# Side-chain swaps in an antibody against acylphosphatase

The target is acylphosphatase: MSDRPCRRFRVTGRVQGVWFRASTRREAERLGLSGRAVNLADGSVEVVAAGPQAALDALAAWLRRGPPMARVESVDAEDHPDPGMQGFETG

The starting antibody Fv, numbered sequentially along each chain, is: VH: QVQLVQSGAEVKKPGSSVKVSCKASGYISTDDYLSWVRQAPGQGLEWIGGIFPLEDLTSYNAKFQGRVTITVDKSTTTAYMELSSLRSEDTAVYFCARRFVPSPDGVEEVWGQGTTVTVSS VL: DIQMTQSPSSLSASVGDRVTITCKASQSINSNLAWYQQKPGKAPKFLIYAASSRASGVPDRFSGSGSGTDFTLTISSLQPEDFATYFCQQYHDDRYTFGQGTKLEIK

Modelled complex:
């Protein structure tokens, strides 16, 4: 079905220039999630991920830690329409 | 104090490979970002690539893609950069650098002393 | 890849002078910029990160500013030990790049 569970996360803090997007891609791939991680102009990272609810919950927990050099201040999540991506991209 | 000590100078022939080591001494976390940078005589700094060992993530300058491999032996806190198919324009000083976060509000970066690699026939 | 262009390429100044060095990115890097100082025969020294944050042990006379594409390093009162080459570096993307450097010489 084309309507997999999908969430959009907005991650704030020291989250750019710390390999956050690349680390998110690796974690999403390990969890079997599709989607994207994108640096936004305001210094935050947007993550859109689609797949099983348990995997989305695991990704949400990981995003609150981030990679070691990151300092995550907040992770805001919301339901999101599944864009139908088959892999995980960074941008 | 964290210090990075690199292996000694190398003289190589074109077409061969070189593997430079970079060992951390003093207290460090394995959670830091490690990069390799080179500087040809009289030239600026050129980023070669880097590794984020905890996440097993690497990135390379496109110019070196296919010729360079960066690895870390976490048990010895030693990083390696291997550059193959050497040419005379690879003659440079090769530096390693580690960027880390020793305190909540600080980012620090330390550099090795540099390793001179000379490629000549 | 993101190109970093420094200005000027070289600069002559006297002890006590205020100097500025600029760095321009080919596209927005937000504030993901570092400044380095390098003396001949030595490794670069980490001065500024996140465009404006001083690394530990860096004197207050060094300050950084800017965001997006245009960045400035300012030395408010030059000391004899400040004569060196200065580089900017972007770390916005996973492929880092340096500016070409600015050589600061004693007048």
């Amino acid at each position: 079905m084309s309507d997999r569970p999908c969430r959009r996360f907005r991650v704030t803090g020291r989250v750019q220039g710390v390999w956050f997007r690349a680390s998110t891609r690796r974690e999403a791939e390990r969890l079997g999630l599709s989607g994207r991680a994108v640096n936004l102009a305001d210094g935050s990272v947007e993550v859109v991920a689609a797949g099983p609810q348990a995997a989305l919950d695991a990704l949400a927990a990981w995003l609150r830690r981030g990679p070691p050099m990151a300092r995550v201040e907040s992770v805001d999540a919301e339901d999101h329409p599944d864009p139908g991506m088959q892999g995980f991209e960074t941008g | 104090q964290v210090q990075l000590v690199q292996s000694g100078a190398e003289v190589k022939k074109p077409g061969s490979s070189v593997k430079v080591s970079c060992k951390a001494s003093g207290y460090i976390s394995t959670d830091d970002y490690l990069s390799w940078v080179r500087q040809a005589p009289g030239q600026g700094l050129e980023w070669i690539g880097g590794i984020f060992p905890l996440e097993d993530l690497t990135s390379y300058n496109a110019k070196f893609q296919g010729r360079v491999t960066i690895t870390v032996d976490k048990s010895t806190t030693t990083a390696y950069m291997e550059l193959s198919s050497l040419r005379s324009e690879d003659t440079a000083v090769y530096f390693c650098a580690r960027r880390f976060v020793p305190s909540p509000d600080g980012v620090e970066e330390v550099w090795g002393q540099g390793t001179t690699v000379t490629v000549s026939s | 890849d993101i190109q970093m262009t420094q200005s000027p390429s070289s600069l002559s100044a006297s002890v006590g002078d205020r100097v500025t060095i600029t760095c321009k990115a080919s596209q927005s890097i937000n504030s993901n910029l570092a400044w380095y100082q390098q003396k001949p025969g030595k490794a670069p020294k980490f001065l500024i990160y996140a465009a404006s944050s001083r690394a530990s042990g860096v004197p207050d006379r060094f300050s950084g500013s800017g965001s997006g594409t245009d960045f400035t390093l300012t030395i408010s009162s030059l000391q004899p030990e400040d004569f060196a080459t200065y580089f900017c570096q972007q770390y916005h993307d996973d492929r880092y790049t340096f500016g070409q450097g600015t050589k600061l010489e004693i007048k």

Every structure and every effect on binding here is a computed prediction, not a measurement.

## H:Asp31Asn

We write H: and L: for the antibody's heavy and light chains, leave target residues unprefixed, and compare each mutant with the reference, the best design so far.

H:Asp31, in CDR-H1, rests against the target's Pro68. Swapping it for asparagine is predicted to be neutral, so we keep aspartate. The proline contact survives, suggesting that it needs no charge.

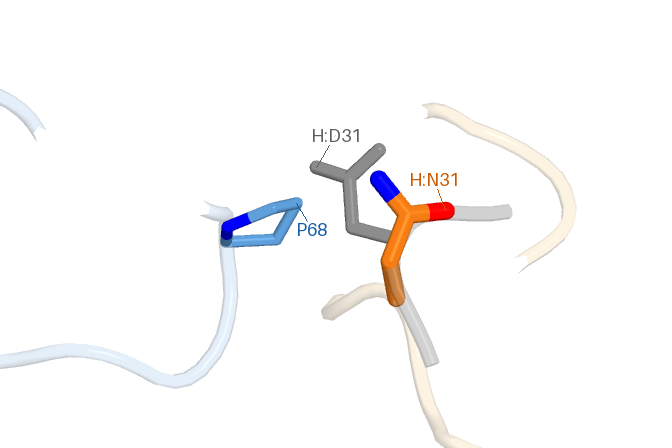
H:Asp31Asn beside Pro68, with the old side chain gray, the new one orange and the target blue. In every panel, a dashed line is a polar contact in that particular model; the text counts only contacts that most of the models share.

## L:Asn32His

In CDR-L1, L:Asn32 lies against Gln16 and hydrogen-bonds to it. The histidine mutant scores below the reference. Its placement is too uncertain to interpret, though a ring may fit poorly where a small amide did.

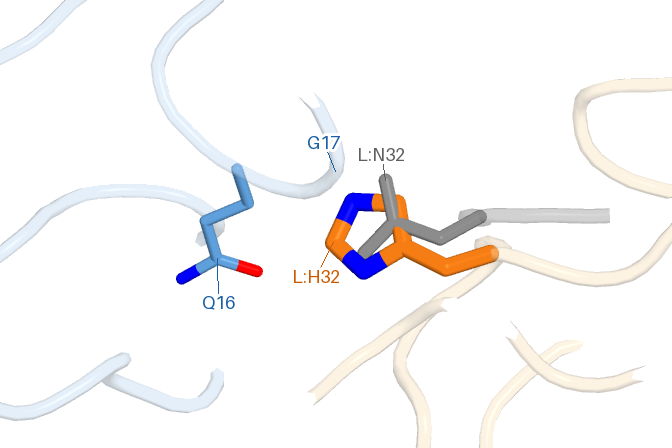
L:Asn32His with the target's Gln16 and Gly17.

## L:Tyr96Met

L:Tyr96, in CDR-L3, makes a hydrogen bond to Trp19. Methionine here is predicted to destabilize the complex. We get no reliable structure, but losing the tyrosine hydroxyl is a plausible cost.

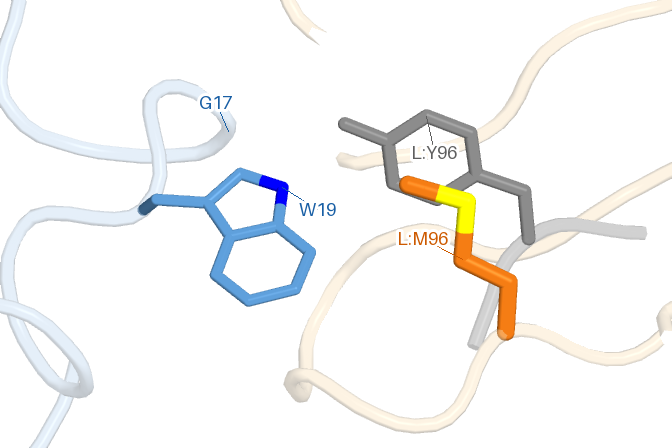
L:Tyr96Met near the target's Gly17 and Trp19.

## H:Arg99Ser

Over in CDR-H3, H:Arg99 leans on Met69. Shortening it to serine is predicted to be deleterious. The modelled arrangement is uncertain, so we cannot tell which contacts suffer.

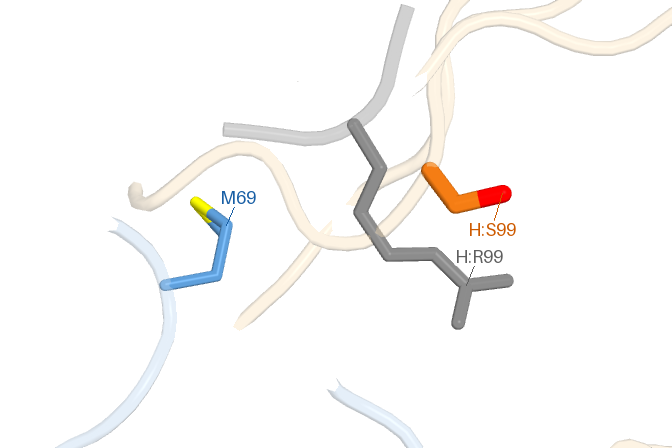
H:Arg99Ser beside the target's Met69.

## H:Asp56Ala

H:Asp56, in CDR-H2, has a backbone hydrogen bond with Arg26. Alanine scores level with the reference and is not kept. It only grazes Arg26, and H:Glu55 leaves Ser23, so both interactions appear dispensable.

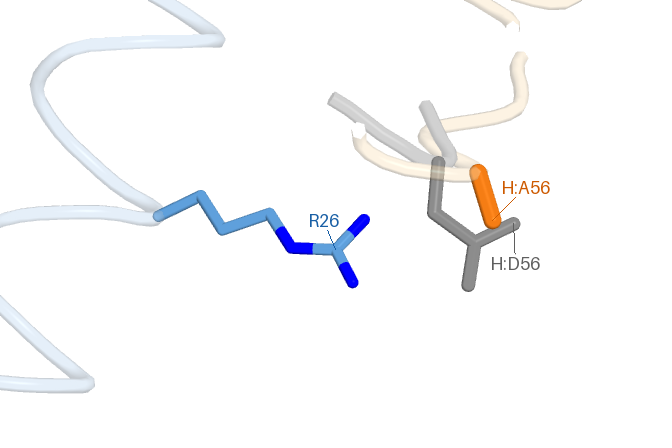
H:Asp56Ala next to the target's Arg26.

## L:His92Lys

L:His92, in CDR-L3, touches Asn39 and has a backbone hydrogen bond with Arg21. With lysine, the design scores below the reference. There is no trustworthy geometry to inspect, but a positive charge near Arg21 could well be repelled.

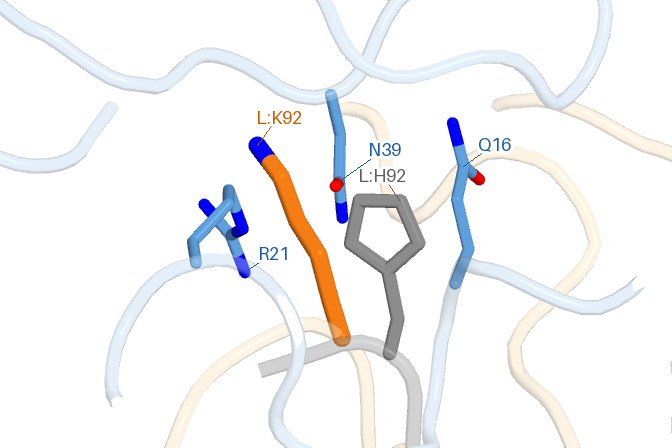
L:His92Lys among the target's Gln16, Arg21 and Asn39.

## H:Phe52Arg

The ring of H:Phe52, in CDR-H2, spans Trp19, Pro67, Pro68 and Met69. Arginine is predicted to be neutral, and phenylalanine stays. Of those partners, arginine holds only Trp19, while L:His92 gains a backbone hydrogen bond with Asn39. Perhaps the ring's broad coverage is worth less than it looks.

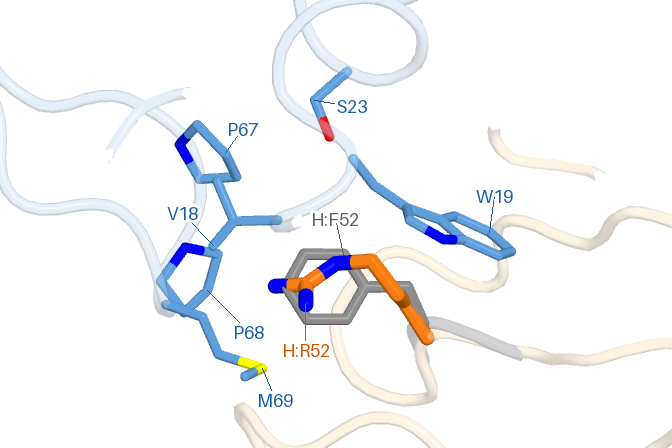
H:Phe52Arg with the target's Trp19, Pro67, Pro68 and Met69.

## H:Tyr33Trp

Back in CDR-H1, H:Tyr33 sits against Trp19. Enlarging it to tryptophan scores about the same, so our reference is still the starting design. The bigger ring also meets only Trp19, and its extra surface seems to add nothing.

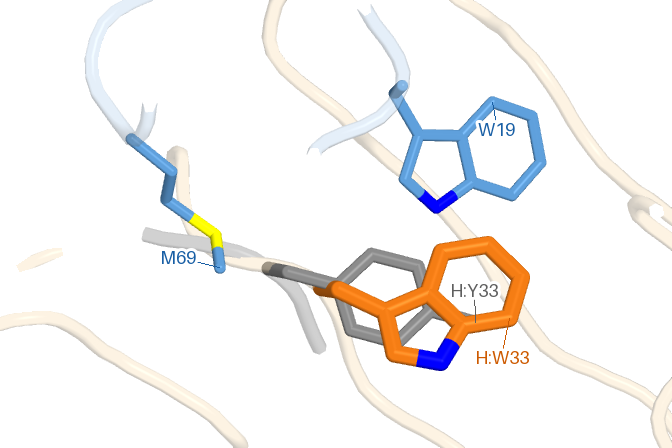
H:Tyr33Trp near the target's Trp19 and Met69.

## L:His92Asp

We return to L:His92, with its Asn39 contact and backbone bond to Arg21, and put in aspartate. This swap is predicted to be beneficial, and the mutant becomes the reference.

Aspartate keeps the backbone bond and adds a hydrogen bond to Asn39. Elsewhere, H:Glu55 moves from Ser23 to Pro68, L:Tyr96 settles against Trp19, and L:Asn30 lets go of Leu40 and Ala41. A negative charge probably suits the neighbourhood of Arg21, which would also explain the lysine result.

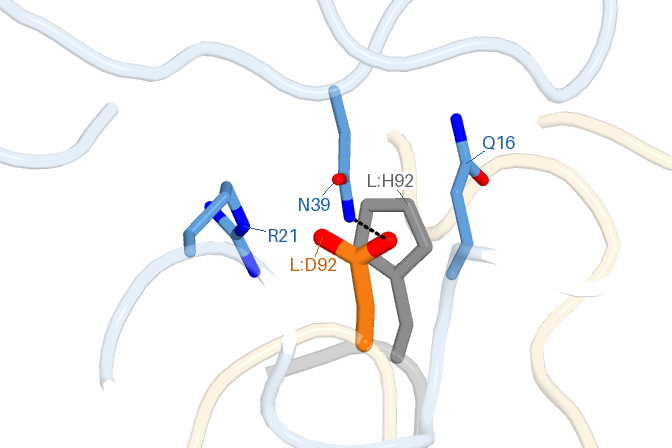
L:His92Asp among the target's Gln16, Arg21 and Asn39.

## H:Leu57Gln

In this reference, H:Leu57 of CDR-H2 nestles against Trp19, Ser23 and Arg26. Glutamine is predicted to destabilize the complex. It hydrogen-bonds to Ser23 but gives up the leucine's packing, and H:Pro104 loses a backbone bond with Arg14. One polar contact apparently cannot replace that nonpolar fit.

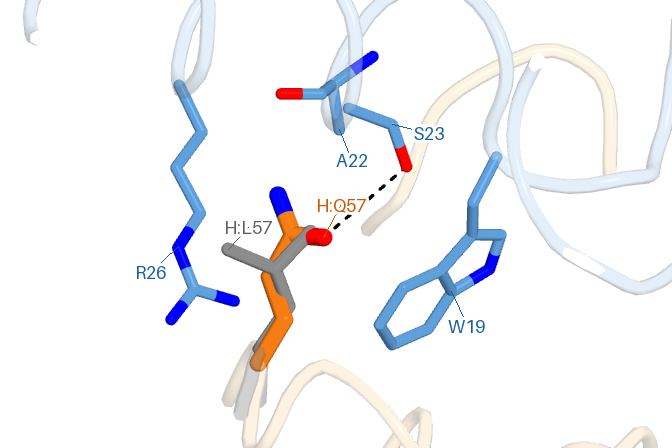
H:Leu57Gln with the target's Trp19, Ala22, Ser23 and Arg26.

## L:Asp92Gln

L:Asp92 bonds to Asn39 and, through the backbone, to Arg21. The glutamine mutant scores below the reference, so aspartate stays. Both bonds persist, which points to the missing charge as the likely cause, although H:Glu55 also slips off Pro68 and L:Tyr96 loses its packing against Trp19.

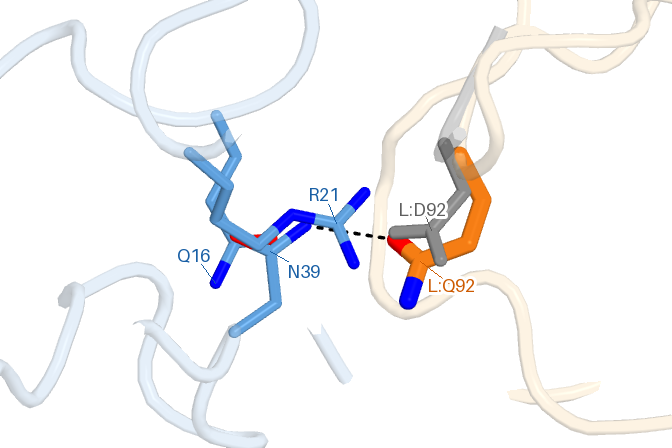
L:Asp92Gln among the target's Gln16, Arg21 and Asn39.

## H:Tyr33Ile

Now H:Tyr33, still resting on Trp19, becomes isoleucine. The mutant scores far above the reference, and we carry this swap forward with L:His92Asp.

Isoleucine touches both Trp19 and Met69. Around it, H:Glu55 reaches Pro67, L:Asp93 gains a backbone hydrogen bond with Trp19, and L:Asn30 recovers its bond to the Leu40 backbone, though L:Tyr96 packs less against Trp19. Since tryptophan made no difference, a compact, branched side chain may let the surfaces close in a way that neither ring does.

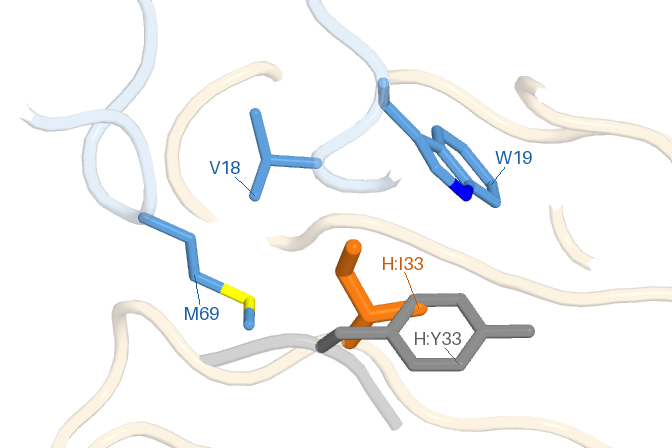
H:Tyr33Ile beside the target's Val18, Trp19 and Met69.

## H:Phe52Ile

H:Phe52 still covers Trp19 and the stretch from Pro67 to Met69. Isoleucine here is predicted to stabilize the complex greatly, and it joins the reference.

The new side chain touches just Trp19 and Pro68. Meanwhile H:Ile33 extends to Val18 and L:Tyr96 closes on Trp19 again, while H:Glu55 releases Pro67 and H:Pro104 its bond with Arg14. Trimming the ring may help neighbouring residues seat themselves, an advantage that long, charged arginine might not offer.

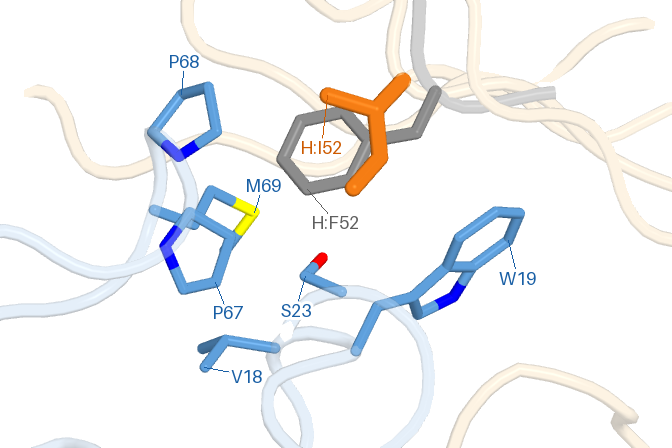
H:Phe52Ile with the target's Val18, Trp19, Pro67, Pro68 and Met69.

## H:Asp31His

H:Asp31 remains in contact with Pro68. Histidine scores on a par with the reference and is not adopted. It lies against the same proline, apparently gaining nothing from its ring.

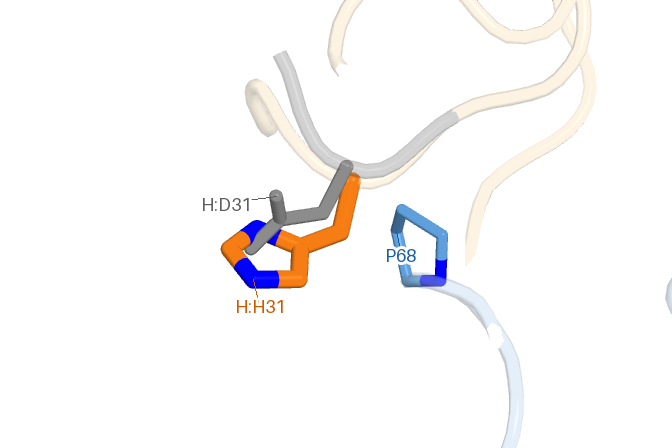
H:Asp31His next to the target's Pro68.

## H:Arg99Asn

By now H:Arg99 only brushes Met69. Swapping it for asparagine is predicted to be deleterious. Asparagine brushes Met69 too, so direct contact does not explain the result, but H:Val101 loses its hold on Arg14. Taken with serine, this suggests that arginine supports the shape of CDR-H3.

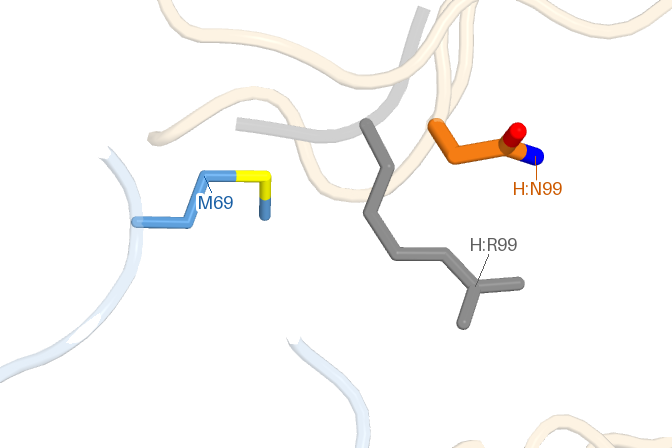
H:Arg99Asn beside the target's Met69.

## H:Asp31Ala

Here we cut H:Asp31, the neighbour of Pro68, back to alanine. The swap is predicted to be neutral, and the reference stands. Even a methyl group maintains the contact, so this position seems to ask little of its side chain.

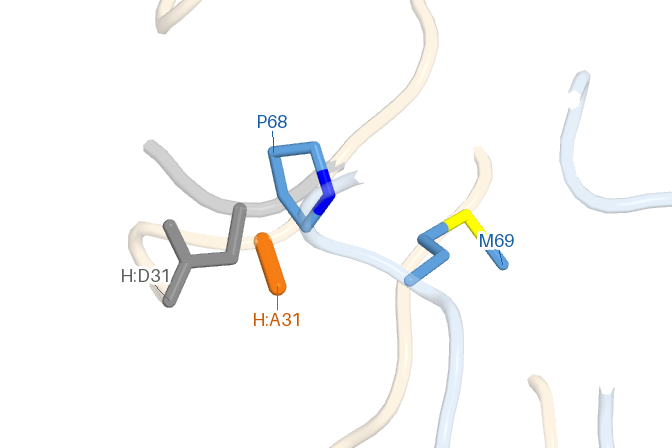
H:Asp31Ala near the target's Pro68 and Met69.

## H:Val101Thr

H:Val101, in CDR-H3, lies against Arg14. Threonine scores much like the reference, so we retain valine. The contact holds, probably because the two have similar shapes. H:Arg99 regains Met69 and H:Pro104 its backbone bond with Arg14, without evident benefit.

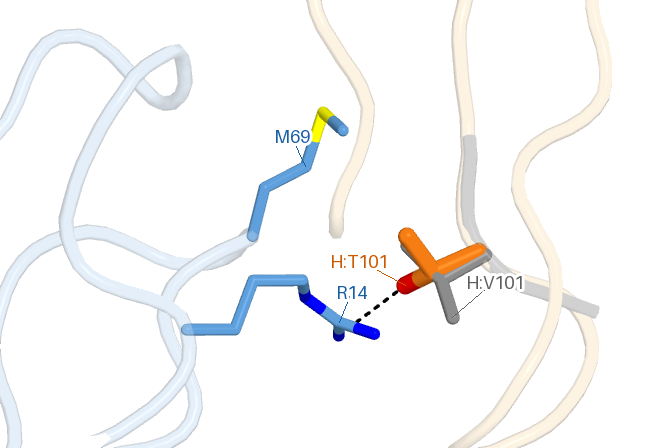
H:Val101Thr with the target's Arg14 and Met69.

## H:Gly50Asn

H:Gly50, in CDR-H2, has only a glancing contact with Trp19. Asparagine is predicted to be strongly deleterious, and glycine stays.

The added side chain presses on Trp19. L:Asn30 loses its hydrogen bonds to Gln16 and Leu40, and new contacts, including a salt bridge from H:Asp105 to Arg71, do not compensate. Glycine probably leaves room for the tryptophan, and filling that space may shift the whole interface.

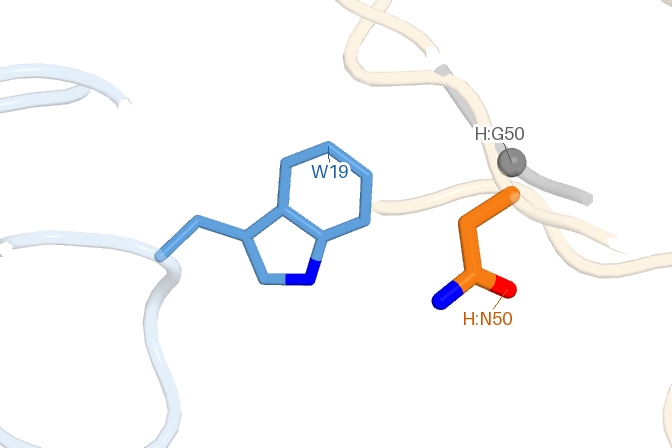
H:Gly50Asn beside the target's Trp19.

## H:Tyr33Ile + H:Phe52Ile + L:His92Asp

The best design combines these three swaps and scores far above the start: VH: QVQLVQSGAEVKKPGSSVKVSCKASGYISTDDILSWVRQAPGQGLEWIGGIIPLEDLTSYNAKFQGRVTITVDKSTTTAYMELSSLRSEDTAVYFCARRFVPSPDGVEEVWGQGTTVTVSS VL: DIQMTQSPSSLSASVGDRVTITCKASQSINSNLAWYQQKPGKAPKFLIYAASSRASGVPDRFSGSGSGTDFTLTISSLQPEDFATYFCQQYDDDRYTFGQGTKLEIK

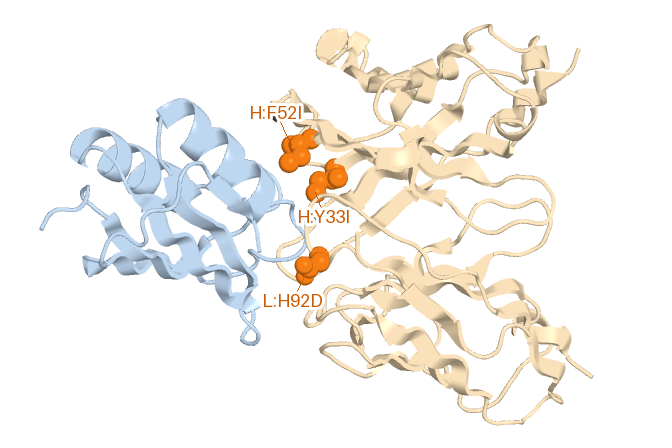
The whole complex, with the target pale blue, the antibody pale orange and the side chains of H:Tyr33Ile + H:Phe52Ile + L:His92Asp as orange spheres.

So what does this target want? The predictions favor a snug, largely nonpolar cradle for Trp19. Compact, branched side chains at H:33 and H:52 line it and between them reach Val18, Pro68 and Met69. H:Leu57 adds packing, L:Tyr96 adds a hydrogen bond, and H:Gly50 appears to supply space.

Around that core, they favor matched polar partners. L:Asp92 forms a salt bridge with Arg21 in the final model and hydrogen-bonds to Asn39, while L:Asn32 bonds to Gln16. L:Asn30 also meets Gln16, and H:Glu55 pairs with Arg26 and Arg65, though no mutant tests either position. H:Arg99 seems worth keeping despite its slight contact, whereas H:31, H:56 and H:101 tolerate the swaps tried.

The predictions argue against giving up the negative charge at L:92, making H:57 polar, shortening H:99, or disturbing the hydrogen-bonding side chains at L:32 and L:96. Above all, they argue against crowding Trp19 from H:50.